Client: The target is a MarR family winged helix-turn-helix transcriptional regulator from Aestuariivirga: MDKNQLIFRINRVVRAIEATSGLDELDISARAILSFIGEAETEQRTLNVSDVVKGPGFGTAPTVYSRLAELEKAGWIKCTPDPRDGRAKQVLLTALARRTYAKMSSEAQKLVAAQRA

The starting nanobody, numbered sequentially along its chain, is: EVQLLESGGGEVQPGGSLRLSCAASGFAISTAVMSWYRQAPGKQREWVSTITAKGFTLYAESVKGRFTISRDNAKNTLYLQMSSLRAEDTAVYYCATEIPTRGSIGAGGWSEYWGQGTLVTVKP

Co-folded model of the target and the binder:
Amino acid sequence: MDKNQLIFRINRVVRAIEATSGLDELDISARAILSFIGEAETEQRTLNVSDVVKGPGFGTAPTVYSRLAELEKAGWIKCTPDPRDGRAKQVLLTALARRTYAKMSSEAQKLVAAQRA
Amino acid sequence: EVQLLESGGGEVQPGGSLRLSCAASGFAISTAVMSWYRQAPGKQREWVSTITAKGFTLYAESVKGRFTISRDNAKNTLYLQMSSLRAEDTAVYYCATEIPTRGSIGAGGWSEYWGQGTLVTVKP
Repeated sequence: MDKNQLIFRINRVVRAIEATSGLDELDISARAILSFIGEAETEQRTLNVSDVVKGPGFGTAPTVYSRLAELEKAGWIKCTPDPRDGRAKQVLLTALARRTYAKMSSEAQKLVAAQRA
Repeated sequence: EVQLLESGGGEVQPGGSLRLSCAASGFAISTAVMSWYRQAPGKQREWVSTITAKGFTLYAESVKGRFTISRDNAKNTLYLQMSSLRAEDTAVYYCATEIPTRGSIGAGGWSEYWGQGTLVTVKP
């Protein structure tokens, strides 16, 4: 497998999983926000709602609140009281979201392994 | 009050089939993400399958192709059809859901609900 073609094969698999999971039905800015939350979790950072509202390029505060509500209603994120400060709300991936992204990682790993064979 | 009640467990020979049911009350399963988990003796609870509110399904690799998750919105009941059962499928099976306390951001948190479990034993 050509190295230049590997990234496009990974992209194809990711798009297929987005389609079967319903992620591709989200507004594009909602998907960007979801990725932002997931990236923070890989860095062991927990975001609150205010962090997302202030995030780069996500639009106005009302728009971001609307996108967060969309994500929560569809089961991709959950908001929970911060155990260190009960007035703050943490924004976390749900188990559904984590499993969906893990499936993407697993398929990408298979493609990488096939290249080395 | 939210309740989840599993049924349909029992003993089965290898290669056999069972259908588990999870009767839900206190919310409409049509609006929720519903999951099956299982816990074998002495092991950690593991995820088995999920169905989204839109009806998309996800499966753990170990059960893919053998198990089918489904629901009947009119009966407010979640199902797990298990076929080609193996000894390693022996476990207590739980249905579970997470429900937002309110529908809007900043209104509340999430509540996690679990059933009591139903035992599936696949004889050696």

Consultant: None of these binders has been made or assayed, so structures and binding effects alike are predictions.

Client: What does p.Ser104Gly do in CDR3?

Consultant: It ranks higher and becomes the parent, the design that further mutations build on. Serine and glycine both only graze target Glu72, so local contacts don't explain the gain. Elsewhere, binder Phe56 and Leu58 gain packing while Lys54 and Ile105 lose some. Glycine's flexibility may let the binder settle differently.

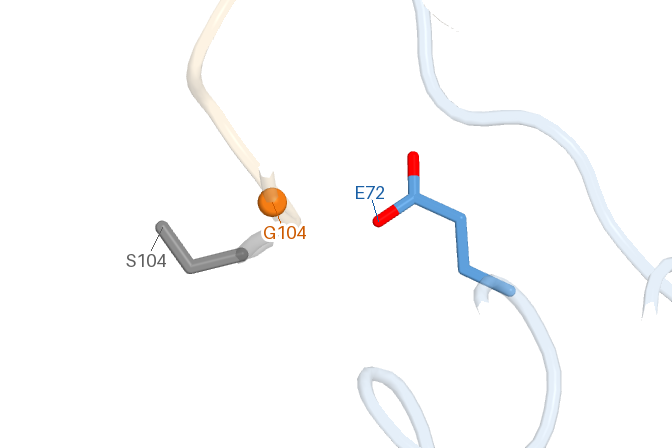
p.Ser104Gly beside target Glu72, with the old side chain gray, the new one orange and target residues blue. In every panel, a dashed line is a polar contact in that particular model; a bond that most other predictions lack is treated as absent in the text.

Client: And p.Ser35Gly, in CDR1?

Consultant: The rank is essentially unchanged, so the parent stays. Neither residue makes lasting contact with the target, and the serine hydroxyl seems dispensable.

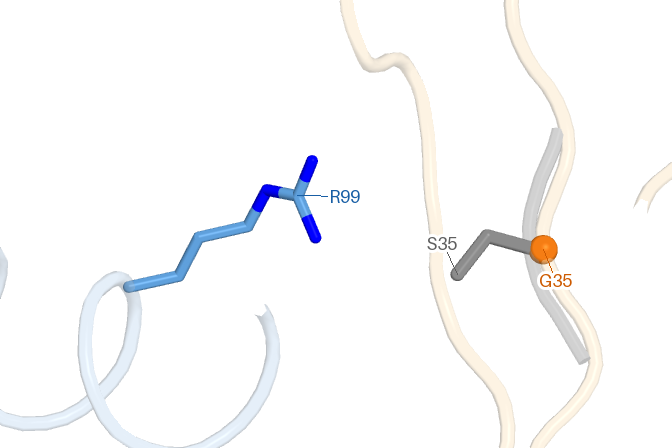
p.Ser35Gly, shown with target Arg99.

Client: How does p.Lys54His fare in CDR2?

Consultant: The modelled interaction gets weaker. Lysine forms a salt bridge with Glu25 on a target helix, whereas histidine, shorter and mostly uncharged, hardly reaches it. Losing that charge pair probably explains the drop, and lysine stays.

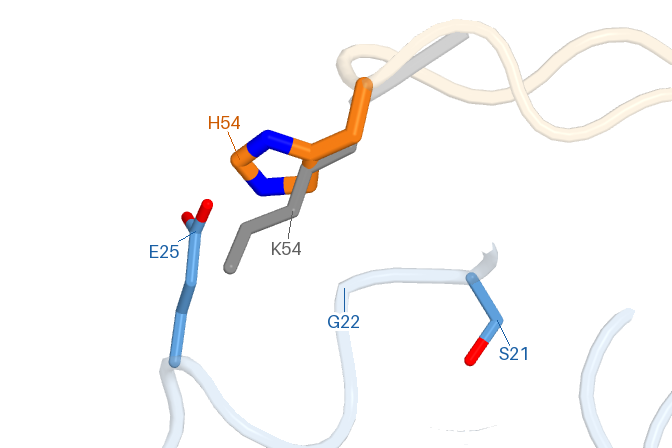
p.Lys54His near target Ser21, Gly22 and Glu25, with the old binder overlaid on the new pose.

Client: What about p.Thr52Arg in the same loop?

Consultant: It ranks far lower. The parent's compact threonine rests against target Leu96, but with arginine the binder has no reliable predicted placement. A long, charged side chain may not fit beside that hydrophobic residue.

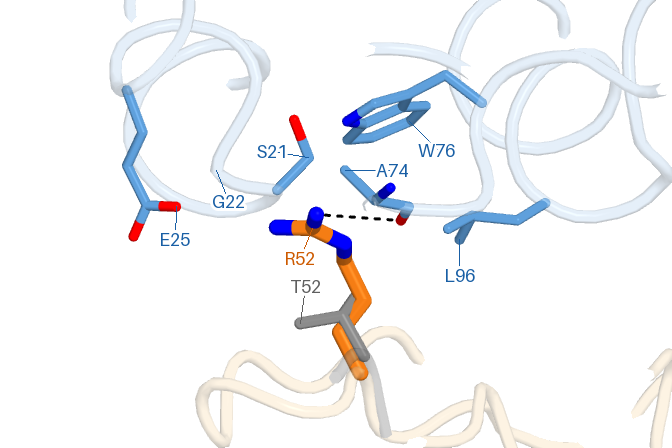
p.Thr52Arg among target Glu25, Ala74, Trp76 and Leu96.

Client: Back in CDR3, what comes of p.Gly106Leu?

Consultant: The modelled interaction gets stronger, making this the new parent. Glycine only skims target Cys79 and Lys89. Leucine lies against Leu68 and Glu72 on a target helix, and its backbone hydrogen-bonds to Glu72. Covering that surface with a hydrophobic side chain plausibly helps. Other shifts may contribute, including a new salt bridge from binder Glu61 to target Lys103.

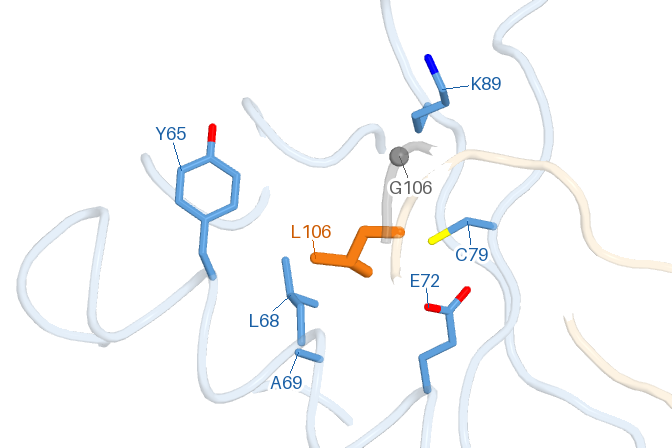
p.Gly106Leu with target Leu68, Glu72, Cys79 and Lys89.

Client: What happens with p.Glu98Asp, also in CDR3?

Consultant: That design ranks far below the parent. Glutamate makes a salt bridge with target Lys78 and a hydrogen bond to the backbone of target Ala95. Aspartate, one carbon shorter, keeps the bridge but loses the hydrogen bond, suggesting that reach matters as well as charge.

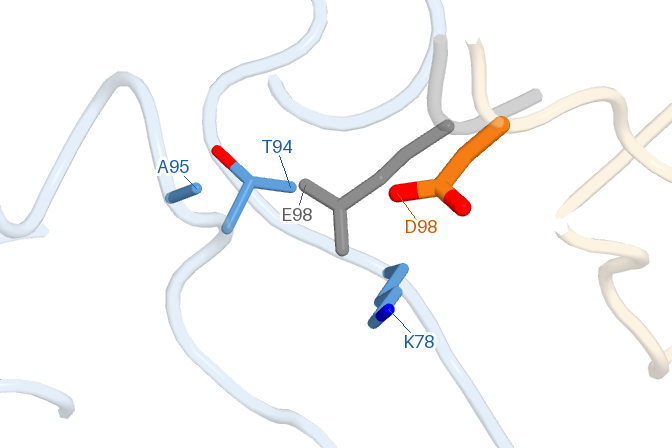
p.Glu98Asp beside target Lys78, Thr94 and Ala95.

Client: And p.Phe56His in CDR2?

Consultant: It ranks higher and is carried forward. Like phenylalanine, histidine sits against target Ser21, Gly22 and Glu25, but it adds hydrogen bonds to Glu25 and the backbone of target Thr20. A ring bearing nitrogens appears to suit this polar patch better than a hydrocarbon ring.

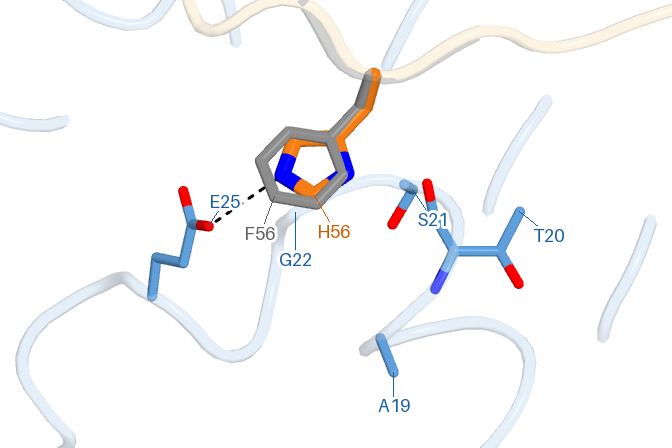
p.Phe56His against target Thr20, Ser21, Gly22 and Glu25.

Client: What does p.Ala53Val do nearby?

Consultant: It strengthens the modelled interaction, so valine joins the parent. Alanine has no persistent contact, while valine reaches Ala74 on a target helix, and binder Val33 now meets target Gly75. The extra methyl groups probably fill a small gap.

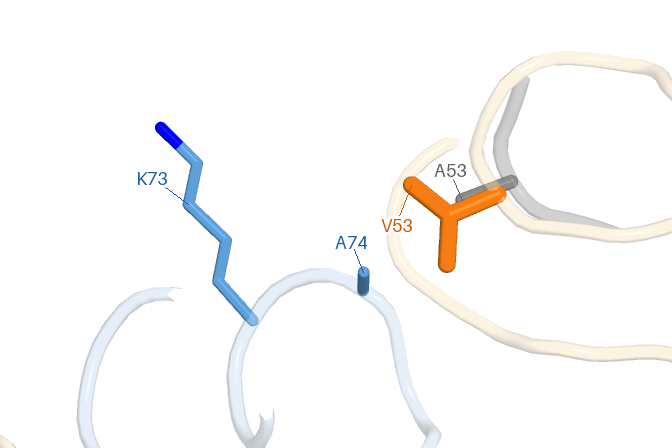
p.Ala53Val near target Lys73 and Ala74.

Client: How about p.Glu98Leu?

Consultant: It ranks much lower. In this parent, glutamate touches target Thr94 besides bonding to Lys78 and Ala95. Leucine's side chain can form neither polar link, which may be why no dependable model of the complex emerges.

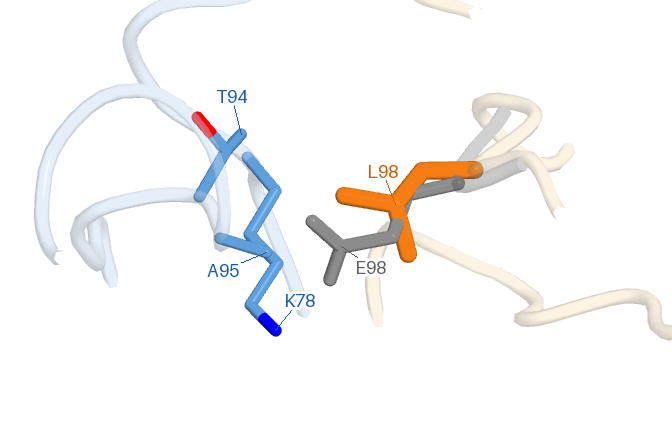
p.Glu98Leu overlaid on the parent's pose, with target Lys78, Thr94 and Ala95.

Client: And p.Glu98Tyr?

Consultant: This too ranks far lower, and its placement on the target is uncertain. Tyrosine can hydrogen-bond, but it is bulky and has no negative charge for target Lys78. Glutamate stays, apparently supplying both the charge and the length needed.

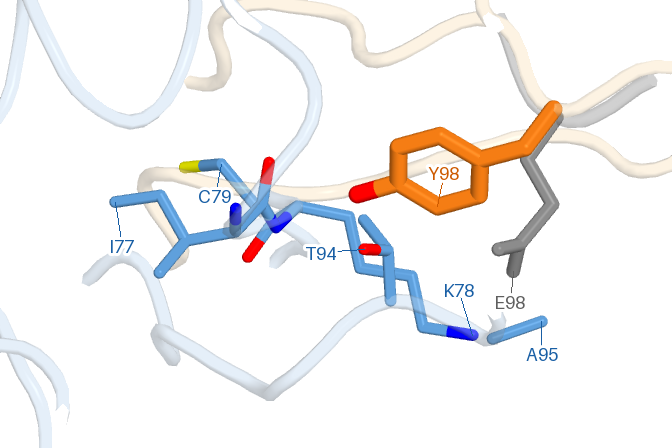
p.Glu98Tyr overlaid on the parent's pose, near target Lys78, Cys79, Thr94 and Ala95.

Client: What is the effect of p.Leu58Thr in CDR2?

Consultant: The modelled interaction weakens. Leucine nestles against target Thr20 and Ser21, which the shorter threonine only brushes, and binder Val33 loses target Gly75. Leucine's nonpolar reach seems useful, and it is retained.

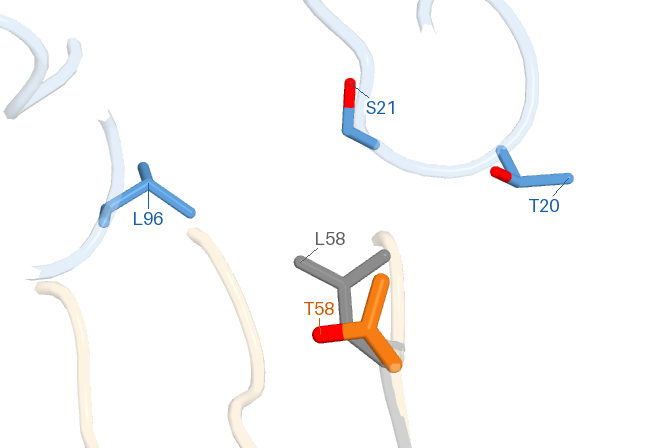
p.Leu58Thr with target Thr20, Ser21 and Leu96.

Client: Where does p.Thr50Asp, in that same loop, rank?

Consultant: About level with the parent, which is kept. Threonine hydrogen-bonds to target Arg99, while aspartate forms a salt bridge with it and touches target Leu96. The cost of stripping water from a charged group may cancel the added attraction.

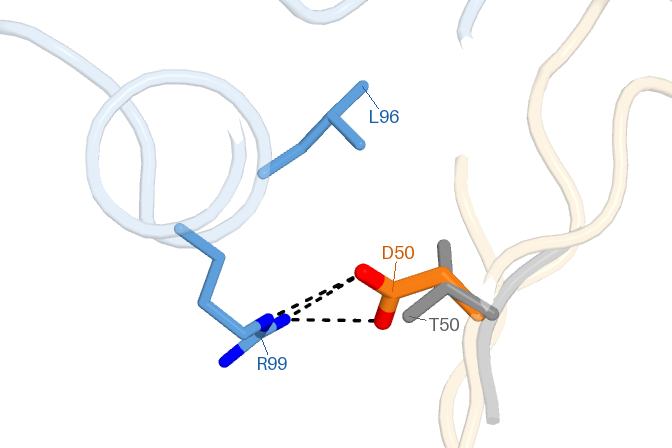
p.Thr50Asp beside target Leu96 and Arg99.

Client: What about p.Ser35Arg in CDR1?

Consultant: The design ranks far lower. Serine has no stable target contact to lose, and the arginine variant gives no trustworthy pose to inspect. Since glycine is tolerated here, crowding or a buried charge is a reasonable guess.

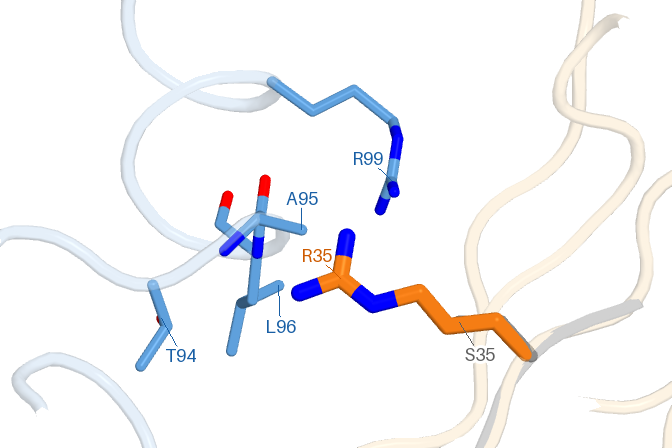
p.Ser35Arg overlaid on the parent's pose, with target Thr94, Ala95, Leu96 and Arg99.

Client: And p.Gly109Val in CDR3?

Consultant: The modelled interaction is about as strong as before, so glycine stays. It lightly touches target Cys79 and Pro81, and valine is similarly marginal at Thr80 and Pro81. Binder Glu98 and Trp110 lose hydrogen bonds while the loop gains packing elsewhere, perhaps an even trade.

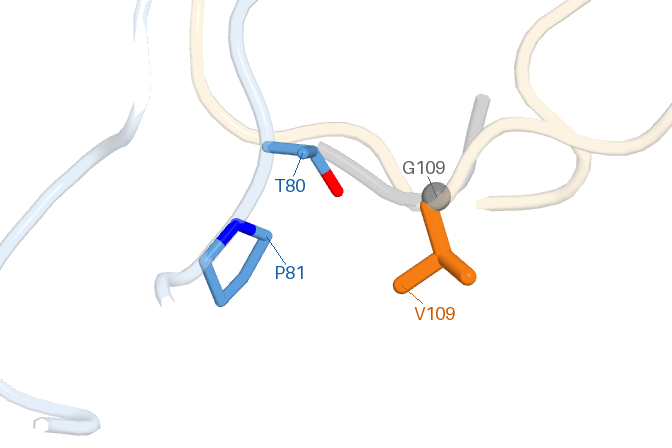
p.Gly109Val near target Thr80 and Pro81.

Client: How does p.Trp110Met fare next door?

Consultant: It ranks lower. Tryptophan spans target Glu72, Lys78 and Cys79, linking a helix and a strand, and hydrogen-bonds to Glu72. Methionine keeps only the Lys78 contact, presumably because it lacks the broad ring and its hydrogen-bond donor.

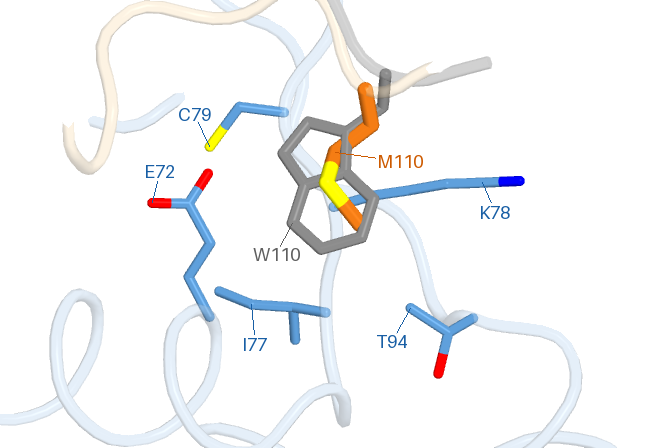
p.Trp110Met with target Glu72, Lys78 and Cys79.

Client: What does p.Trp110Leu do?

Consultant: The modelled interaction gets much weaker. Leucine also keeps only target Lys78, and binder Leu106 loses target Leu68. Its shorter, branched shape may adapt less well than flexible methionine, though their direct contacts don't explain the difference.

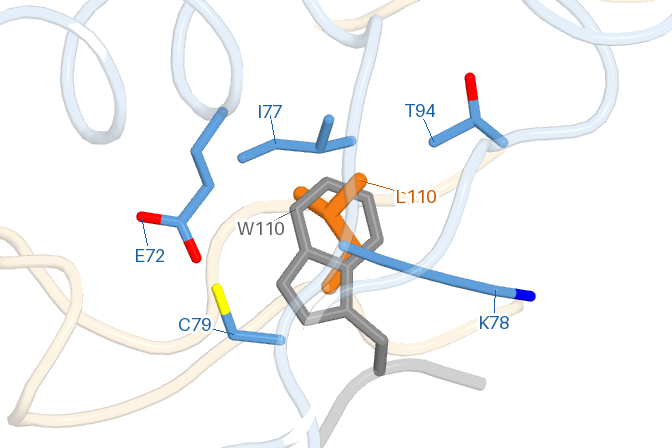
p.Trp110Leu beside target Glu72, Lys78 and Cys79.

Client: And p.Trp110Glu?

Consultant: It ranks far lower, so tryptophan stays. Glutamate touches target Lys78 and makes a backbone-to-backbone hydrogen bond with target Cys79, but tryptophan's links to Glu72 are gone. Binder Leu106 also loses its hold on target Leu68 and Glu72. Repulsion from Glu72 may compound the loss of the ring.

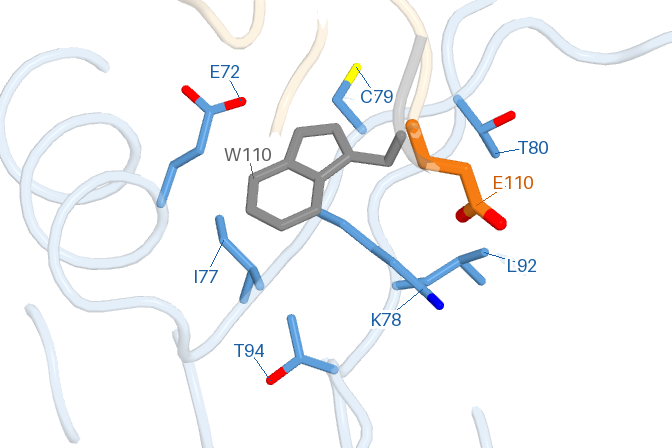
p.Trp110Glu among target Glu72, Lys78, Cys79 and Thr80.

Client: Which design is best overall?

Consultant: The one carrying p.Ala53Val + p.Phe56His + p.Ser104Gly + p.Gly106Leu. It ranks far higher than the start, and its interface is predicted with confidence: EVQLLESGGGEVQPGGSLRLSCAASGFAISTAVMSWYRQAPGKQREWVSTITVKGHTLYAESVKGRFTISRDNAKNTLYLQMSSLRAEDTAVYYCATEIPTRGGILAGGWSEYWGQGTLVTVKP

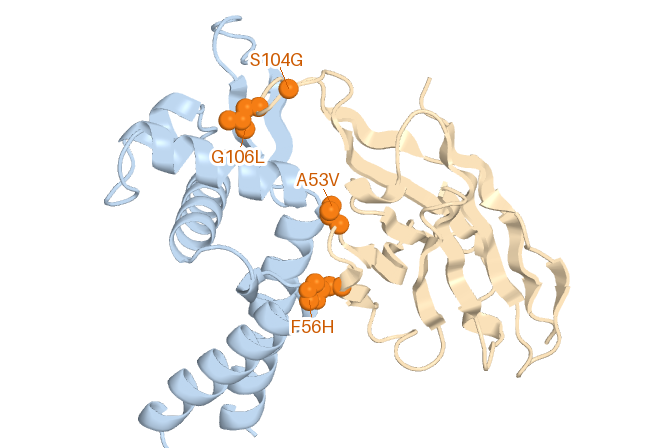
The whole final complex, with the target pale blue, the binder pale orange and side chains that differ from the start as orange spheres.

Client: So what does this target want from a binder?

Consultant: In CDR3, the predictions favor Glu98 reaching target Lys78 and Ala95, the broad ring of Trp110 across target Glu72, Lys78 and Cys79, and hydrophobic Leu106 against target Leu68 and Glu72. Glycine is preferred to serine at binder position 104.

In CDR2, they favor compact Thr52 at target Leu96, nonpolar Val53 at target Ala74, and Leu58 at target Thr20 and Ser21. Positive Lys54 and hydrogen-bonding His56 suit the patch around target Glu25. Framework Tyr37 and Trp47 also engage target Arg99, though no mutation probes their worth.

The predictions argue against arginine at binder positions 35 and 52, shortening or neutralizing Glu98, and giving up the Trp110 ring. As binder Asp50 shows, a new salt bridge need not strengthen the modelled interaction.